# Designing a minibinder against the endoribonuclease MazF

A tryptophan on a β-strand marks the binding site on MazF, an RNA-cleaving toxin from Bacilli. A 74-residue helical minibinder was modelled against this site, and each mutant was compared with the running best. None of these binders was made or assayed, so all structures and binding effects are predictions.

Target sequence: MVKQFDIITVDLNPSRGREKNKYRPCLIISNDLMNKNTPLSWIFPITNRPKKFPSDIILKTNNKNVEGIIDTVQIRALDLTVRNAKVIDTLHDSLKATVLKTIEAHTEMV

Starting binder: DIYKNWKKMSDDEILEFRGEVLEEEFKEEGISKKSIKALKKLFDPNSPAYKILRKELLKFARLYFAAKRLKALR

The two are predicted to dock like this:
Amino acid sequence: MVKQFDIITVDLNPSRGREKNKYRPCLIISNDLMNKNTPLSWIFPITNRPKKFPSDIILKTNNKNVEGIIDTVQIRALDLTVRNAKVIDTLHDSLKATVLKTIEAHTEMV
Amino acid sequence: DIYKNWKKMSDDEILEFRGEVLEEEFKEEGISKKSIKALKKLFDPNSPAYKILRKELLKFARLYFAAKRLKALR
């Protein structure tokens, strides 16, 4: 079971019959009550590229297993039970407030 | 079109529309019927799960629509 701010690898395109589907790192942003009791987890994908947009957050993780940016405009709701999700890292504590504040800023601007 | 005006929607309208969009996304991805049924129950205003989780559902529904709008402006 995943927890808020876990970083997972997950197949974002299951069941497409493609043999070359690629697993992607994702940040779990849904709270633990949601993760435990529903088929849904909310995620931001992590992309290994330099920051390009104001919405991008430069990633920092506790175990340094993942690099790149948190792509906060590409939010998805996923059923992780069918996607072979594996926890590989956690978001560094220093970024937790930043992630939440960036989400709030985006919803207030639009 | 809805993504341009989501802030004018009531909270109940936001949740209803998000649930419909998410169900369609899960069907397109071939997610199991069991998971789709659980999703429908989660977004049913009369279910205990909806009542307990409404605040979280609304937060992420609002985030979903805001993110779609911001992406469209890129």

## The Asn31 and Arg83 flanks of the target

The I52W/E56R mutant was predicted to leave the binder far less able to bind. In the fourth binder helix, Ile52 had grazed target Leu33, and Glu56 had hydrogen-bonded to target Asn31. The mutant could not be placed reliably, so neither added bulk nor charge reversal could be singled out.

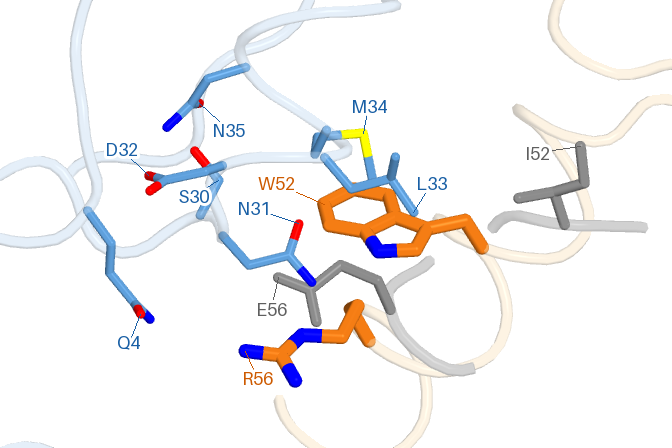
E56R/I52W laid onto the earlier pose near target Asn31, Leu33 and Met34, with old side chains gray, new ones orange and target residues blue. Throughout, dashed lines are the polar contacts of just the one model drawn; the text counts only contacts that most of the models share.

With I31E, the modelled complex strengthened greatly. Binder loop residue Ile31 had rested against target Asp79, whereas glutamate formed a salt bridge with target Arg83. A carboxylate probably suited this charged edge better than a hydrocarbon. The mutant became the running best.

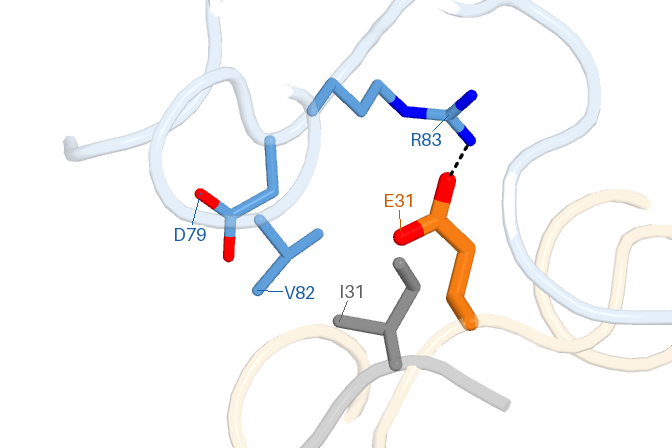
I31E with target Asp79, Val82 and Arg83.

## The outer contacts

The R18A/L70I mutant looked like an improvement in the predictions and was carried forward. Binder Arg18 had only brushed target Trp42, and alanine made no steady contact. At binder position 70, isoleucine stayed against target Val73 and traded Met109 for His106. Binder Lys7 also regained hydrogen bonds to the target's C-terminal backbone. Neither mutation could be credited alone.

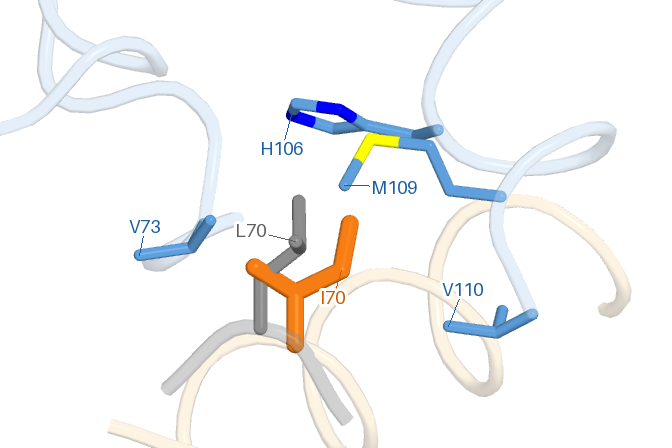
L70I with target Val73, His106, Met109 and Val110.

Against MazF, K34R/A49V made for essentially unchanged predicted binding and was not kept. Like the lysine, binder Arg34 merely skimmed target Thr81. Val49 sat more closely against target Asn37 than alanine had, but binder Ile52 lost its packing on target Leu33, perhaps offsetting any gain.

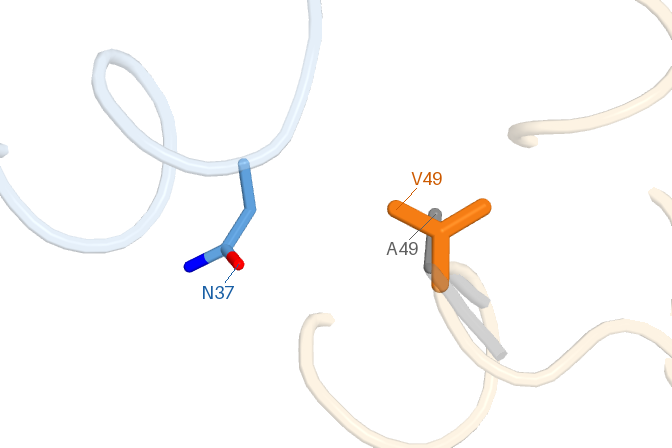
A49V with target Asn37.

The R62D mutant was expected to bind far more poorly, and no dependable complex emerged. Binder Arg62 had made only glancing contact with target Thr107, which did not explain the loss. Its charge may have complemented nearby target Glu108, or it may have supported the binder's fold.

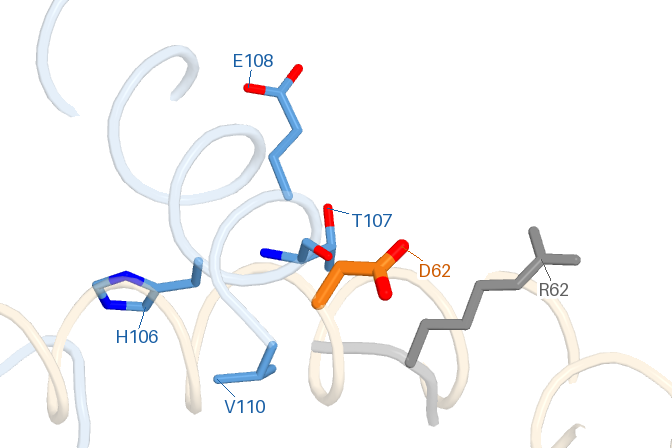
R62D laid onto the earlier pose near target His106, Thr107, Glu108 and Val110.

After K71A, the computed complex held about as well as before. Binder Lys71 had lain against target Val73 and hydrogen-bonded to target Gln74, while alanine scarcely reached either. These contacts apparently contributed little, although the running best retained the lysine.

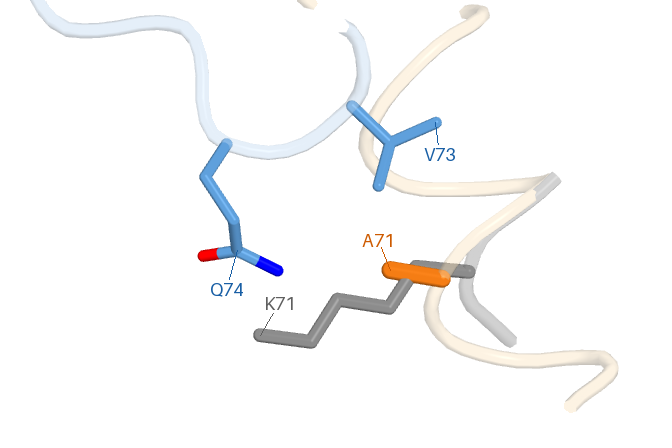
K71A with target Val73 and Gln74.

## The Met34 helix and the adjoining strands

The E56M/R62N mutant looked like a large step backward in predicted binding. Binder Met56 lay against target Leu33 and Met34 but gave up the glutamate's hydrogen bond to Asn31. Binder Asn62, like arginine, hardly met target Thr107. Losing either the hydrogen bond or the arginine could have been responsible.

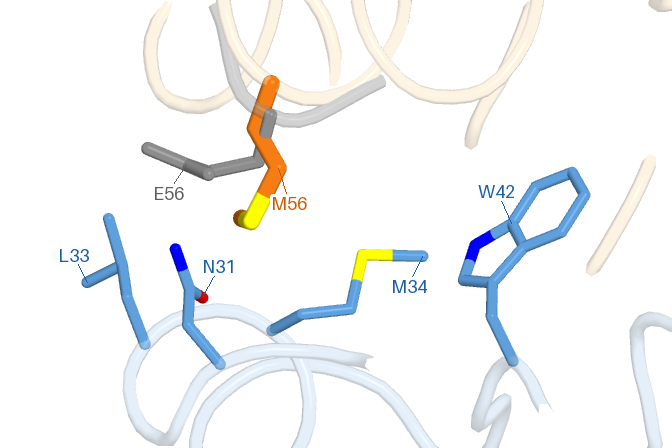
E56M with target Asn31, Leu33, Met34 and Trp42.

K34L made for a much worse predicted binder, with no well-defined placement on the target. Binder Lys34 had only grazed target Thr81, so direct contacts offered no explanation. Since arginine had been tolerated here, the position may need a positive or at least polar side chain.

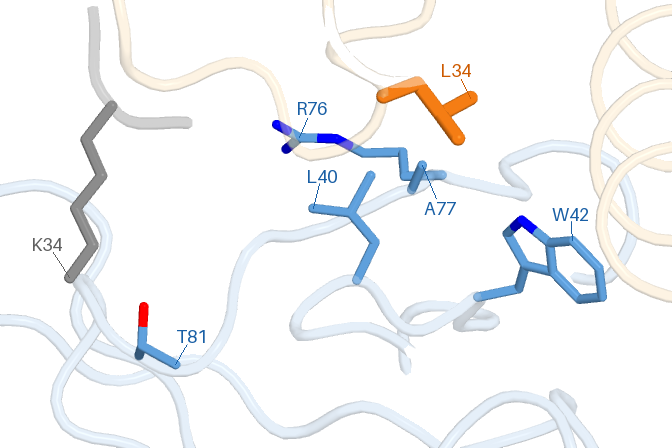
K34L laid onto the earlier pose near target Leu40, Arg76, Ala77 and Thr81.

The E29K/L57M/F60V/R74G mutant was predicted to bind less well. Binder Lys29 brought a positive charge close to target Arg76, and Met57 loosened the contact with target Met34. Val60 kept the phenylalanine's contact with target Trp42 and added Met34, but Gly74 abandoned target Phe53 and Ser55. Repulsion and lost packing were both plausible causes.

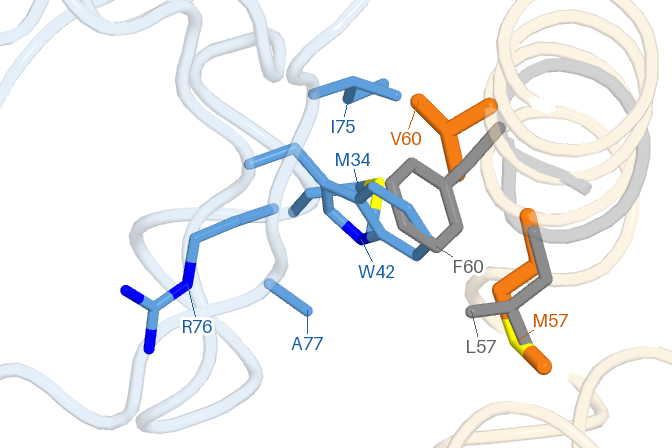
F60V and L57M with target Met34, Trp42, Ile75 and Arg76.

With I52E, the modelled complex remained about as stable, and the running best stood. Binder Ile52 had packed against target Leu33, whereas glutamate only brushed Leu33 and Asn37. Hydrophobic contact at this position therefore seemed dispensable.

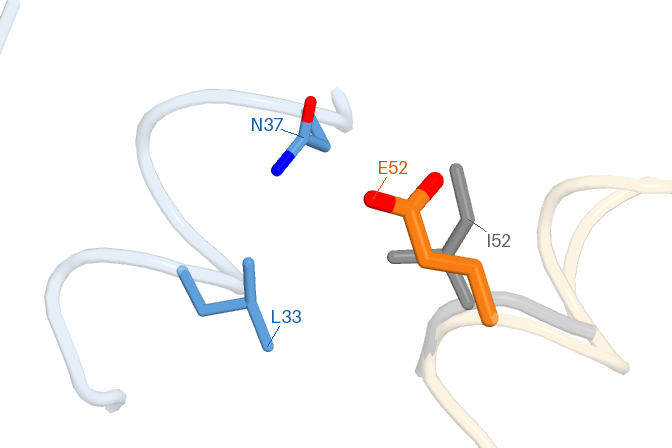
I52E with target Leu33 and Asn37.

The F26Y/E56D/F60M/R74Q mutant appeared to improve predicted binding and became the running best. Binder Tyr26 exchanged packing on target Leu40 and Ala77 for a hydrogen bond to the Ala77 backbone. The shorter Asp56 preserved the bond to target Asn31, and binder Gln74 still engaged target Phe53 and Ser55. Where phenylalanine had met only target Trp42, Met60 also reached Ile29 and Met34. Its flexibility may have suited this hydrophobic patch, but no mutation was isolated.

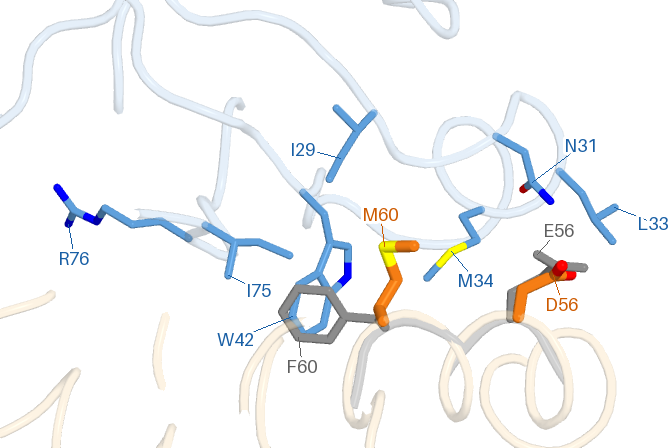
F60M and E56D with target Ile29, Asn31, Met34 and Trp42.

Against the target, L53F gave a far poorer binder in the calculations. The binder's new phenylalanine touched target Leu33, Met34, Asn37 and Thr38, just as leucine had. However, the hydrogen bonds from binder Tyr26 to target Ala77 and from binder Lys34 to target Thr81 disappeared. The larger ring may have unsettled neighbouring helices.

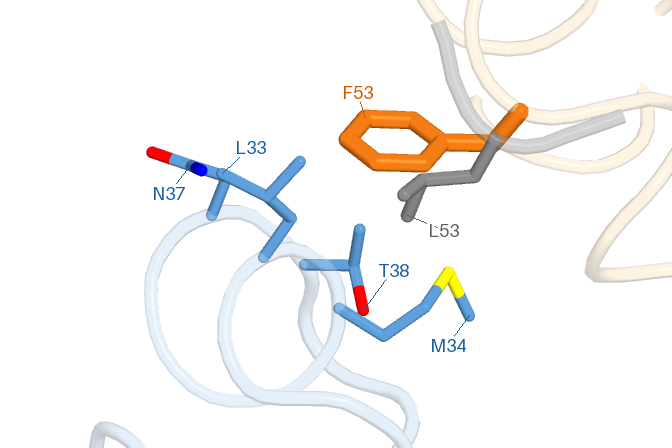
L53F with target Leu33, Met34, Asn37 and Thr38.

## Across the binding face

The K7R/E31F/L42Y/L57A mutant was predicted to be far less able to bind and yielded no reliable complex. It removed the carboxylate that paired with target Arg83 and replaced the lysine bound to the target's C-terminal backbone. It also enlarged binder Leu42, which had rested on target Thr38 and Leu40, and shortened the lightly engaged Leu57. These effects could not be separated.

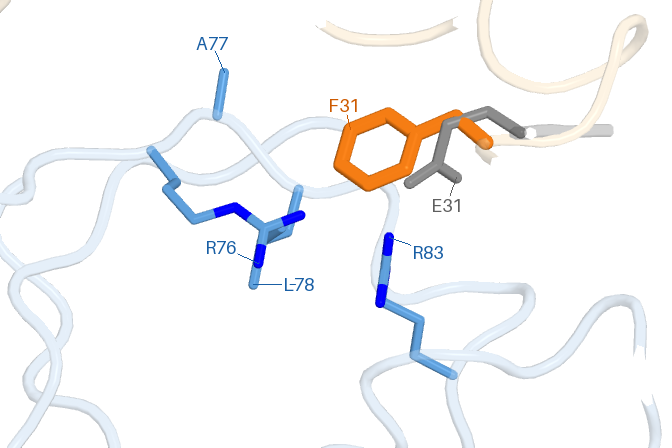
E31F laid onto the earlier pose near target Arg76, Ala77, Leu78 and Arg83.

Owing to K7Y/E31Y/L53I/D56E, the modelled complex weakened. Binder Tyr7 touched target Val110 but lacked the lysine's backbone hydrogen bonds, and Tyr31 replaced the salt bridge to target Arg83 with a hydrogen bond. Ile53 lost target Asn37, while Glu56 still bound target Asn31. The loss of charged contacts may have contributed.

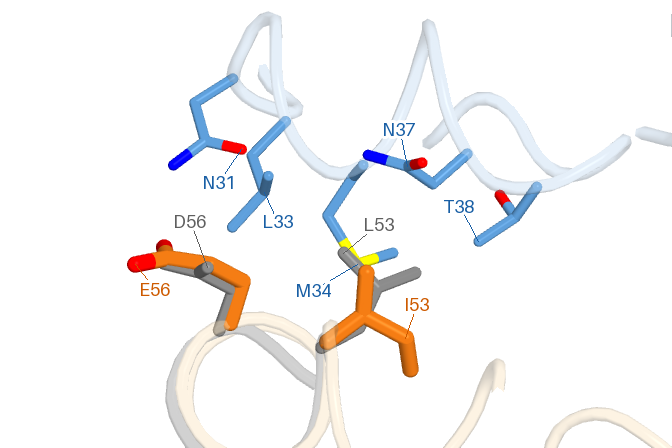
L53I and D56E with target Asn31, Leu33, Met34, Asn37 and Thr38.

The A38L/D56N/Y64M/Q74F mutant looked like a major setback in the predictions. Binder Leu38 sat closer to target Pro39, and Asn56 retained the hydrogen bond to target Asn31. Met64, however, lost the tyrosine's contact with target Trp42, and Phe74 traded the bond to target Ser55 for packing on Pro54. The contacts pointed to no single cause.

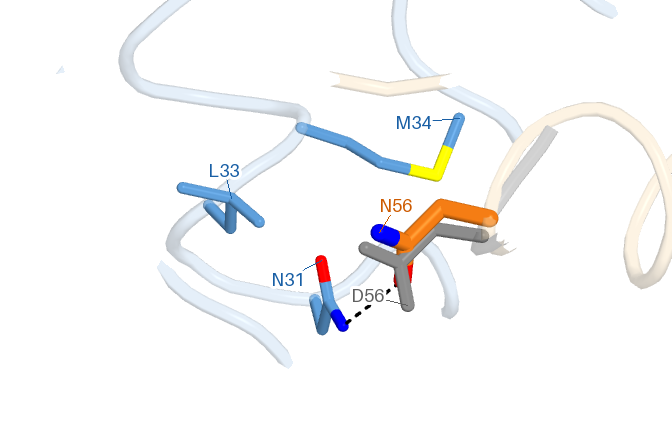
D56N with target Asn31, Leu33 and Met34.

## The target's C-terminal end and the Val73 region

K7A/L63Q/A66L/R69Q made for a much weaker predicted binder, which shifted on the target. Binder Leu63 had nestled among target Phe44, Ile75, Ile103 and His106, whereas glutamine only skimmed Ile103. Ala7 and Gln69 both let go of target Val110, and Leu66 kept target His106 but lost Thr107. A polar amide probably suited the hydrophobic pocket poorly, though it did not act alone.

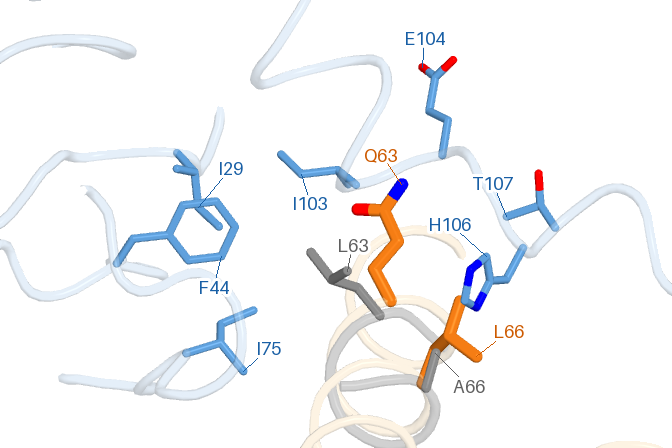
L63Q and A66L with target Phe44, Ile75, Ile103, His106 and Thr107.

The E29P/R62V/Y64L/Q74E mutant was expected to bind far less well and could not be positioned with confidence. Binder Glu29 had paired with target Arg76, Tyr64 had lain on target Trp42 and Ile75, and binder Gln74 had met target Phe53 and Ser55. Proline may have disrupted the second binder helix, and Arg62 was again missing.

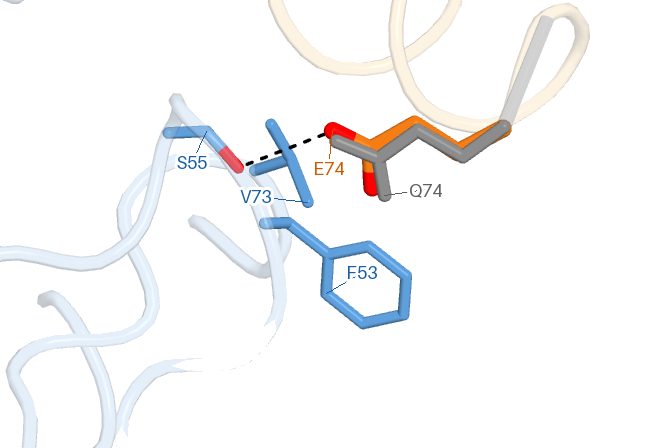
Q74E with target Phe53, Ser55 and Val73.

With Y26L/F43M/A67E/R69Q, the computed complex weakened sharply. Binder Leu26 lost the hydrogen bond to target Ala77 and Met43 left target Trp42, while Gln69 stayed on target Val110. Where alanine had touched only target Val73, Glu67 hydrogen-bonded to target His106 and the backbone of Gln74 and Ile75. These bonds did not rescue the mutant, possibly because burying a charge beside target Phe44 was costly.

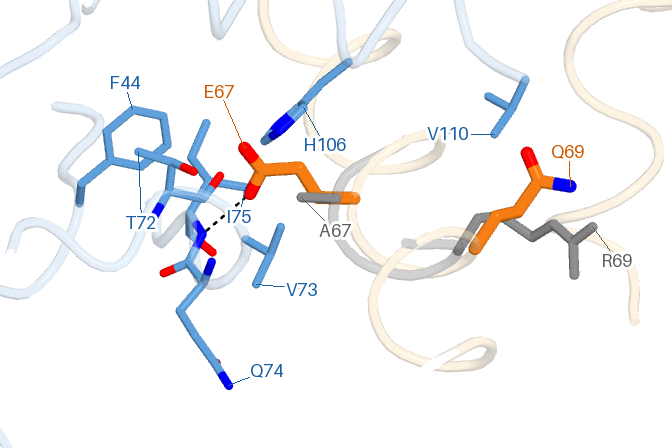
A67E and R69Q with target Phe44, Val73, Gln74, Ile75, His106 and Val110.

## The final complex

The best design overall carried R18A/F26Y/I31E/E56D/F60M/L70I/R74Q. Its interface was modelled with confidence, and it was predicted to bind far better than the starting binder.

Final binder: DIYKNWKKMSDDEILEFAGEVLEEEYKEEGESKKSIKALKKLFDPNSPAYKILRKDLLKMARLYFAAKRIKALQ

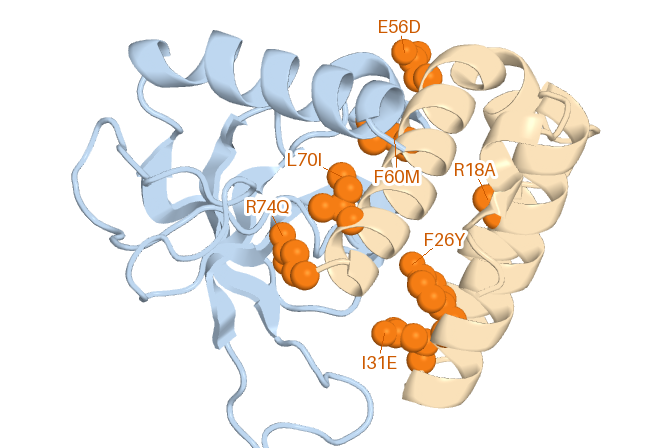
The whole final complex, with the target pale blue, the binder pale orange and side chains that differ from the start as orange spheres.

## What the target wants from a binder

The predictions favored a hydrophobic centre. Binder Met60, Tyr64 and Phe43 covered target Trp42, Leu63 filled the pocket by target Phe44 and Ile103, and Leu53 lay along the target's Met34 helix.

Around that centre, they favored polar partners. The clearest gain came from an acid at binder position 31 facing target Arg83. The best design also paired Glu29 with target Arg76, Asp56 with target Asn31, Tyr26 with the target Ala77 backbone, and Lys7 with the target's C-terminal backbone, although these roles were not tested singly. Binder positions 52 and 71 tolerated glutamate and alanine, respectively.

The predictions disfavored phenylalanine at binder position 53, leucine at 34 and aspartate at 62, and every mutant lacking Arg62 fared much worse despite that residue's slight contact. Evidence from combined mutations also argued, less firmly, against a positive charge facing target Arg76 and against polar side chains at binder positions 63 and 67.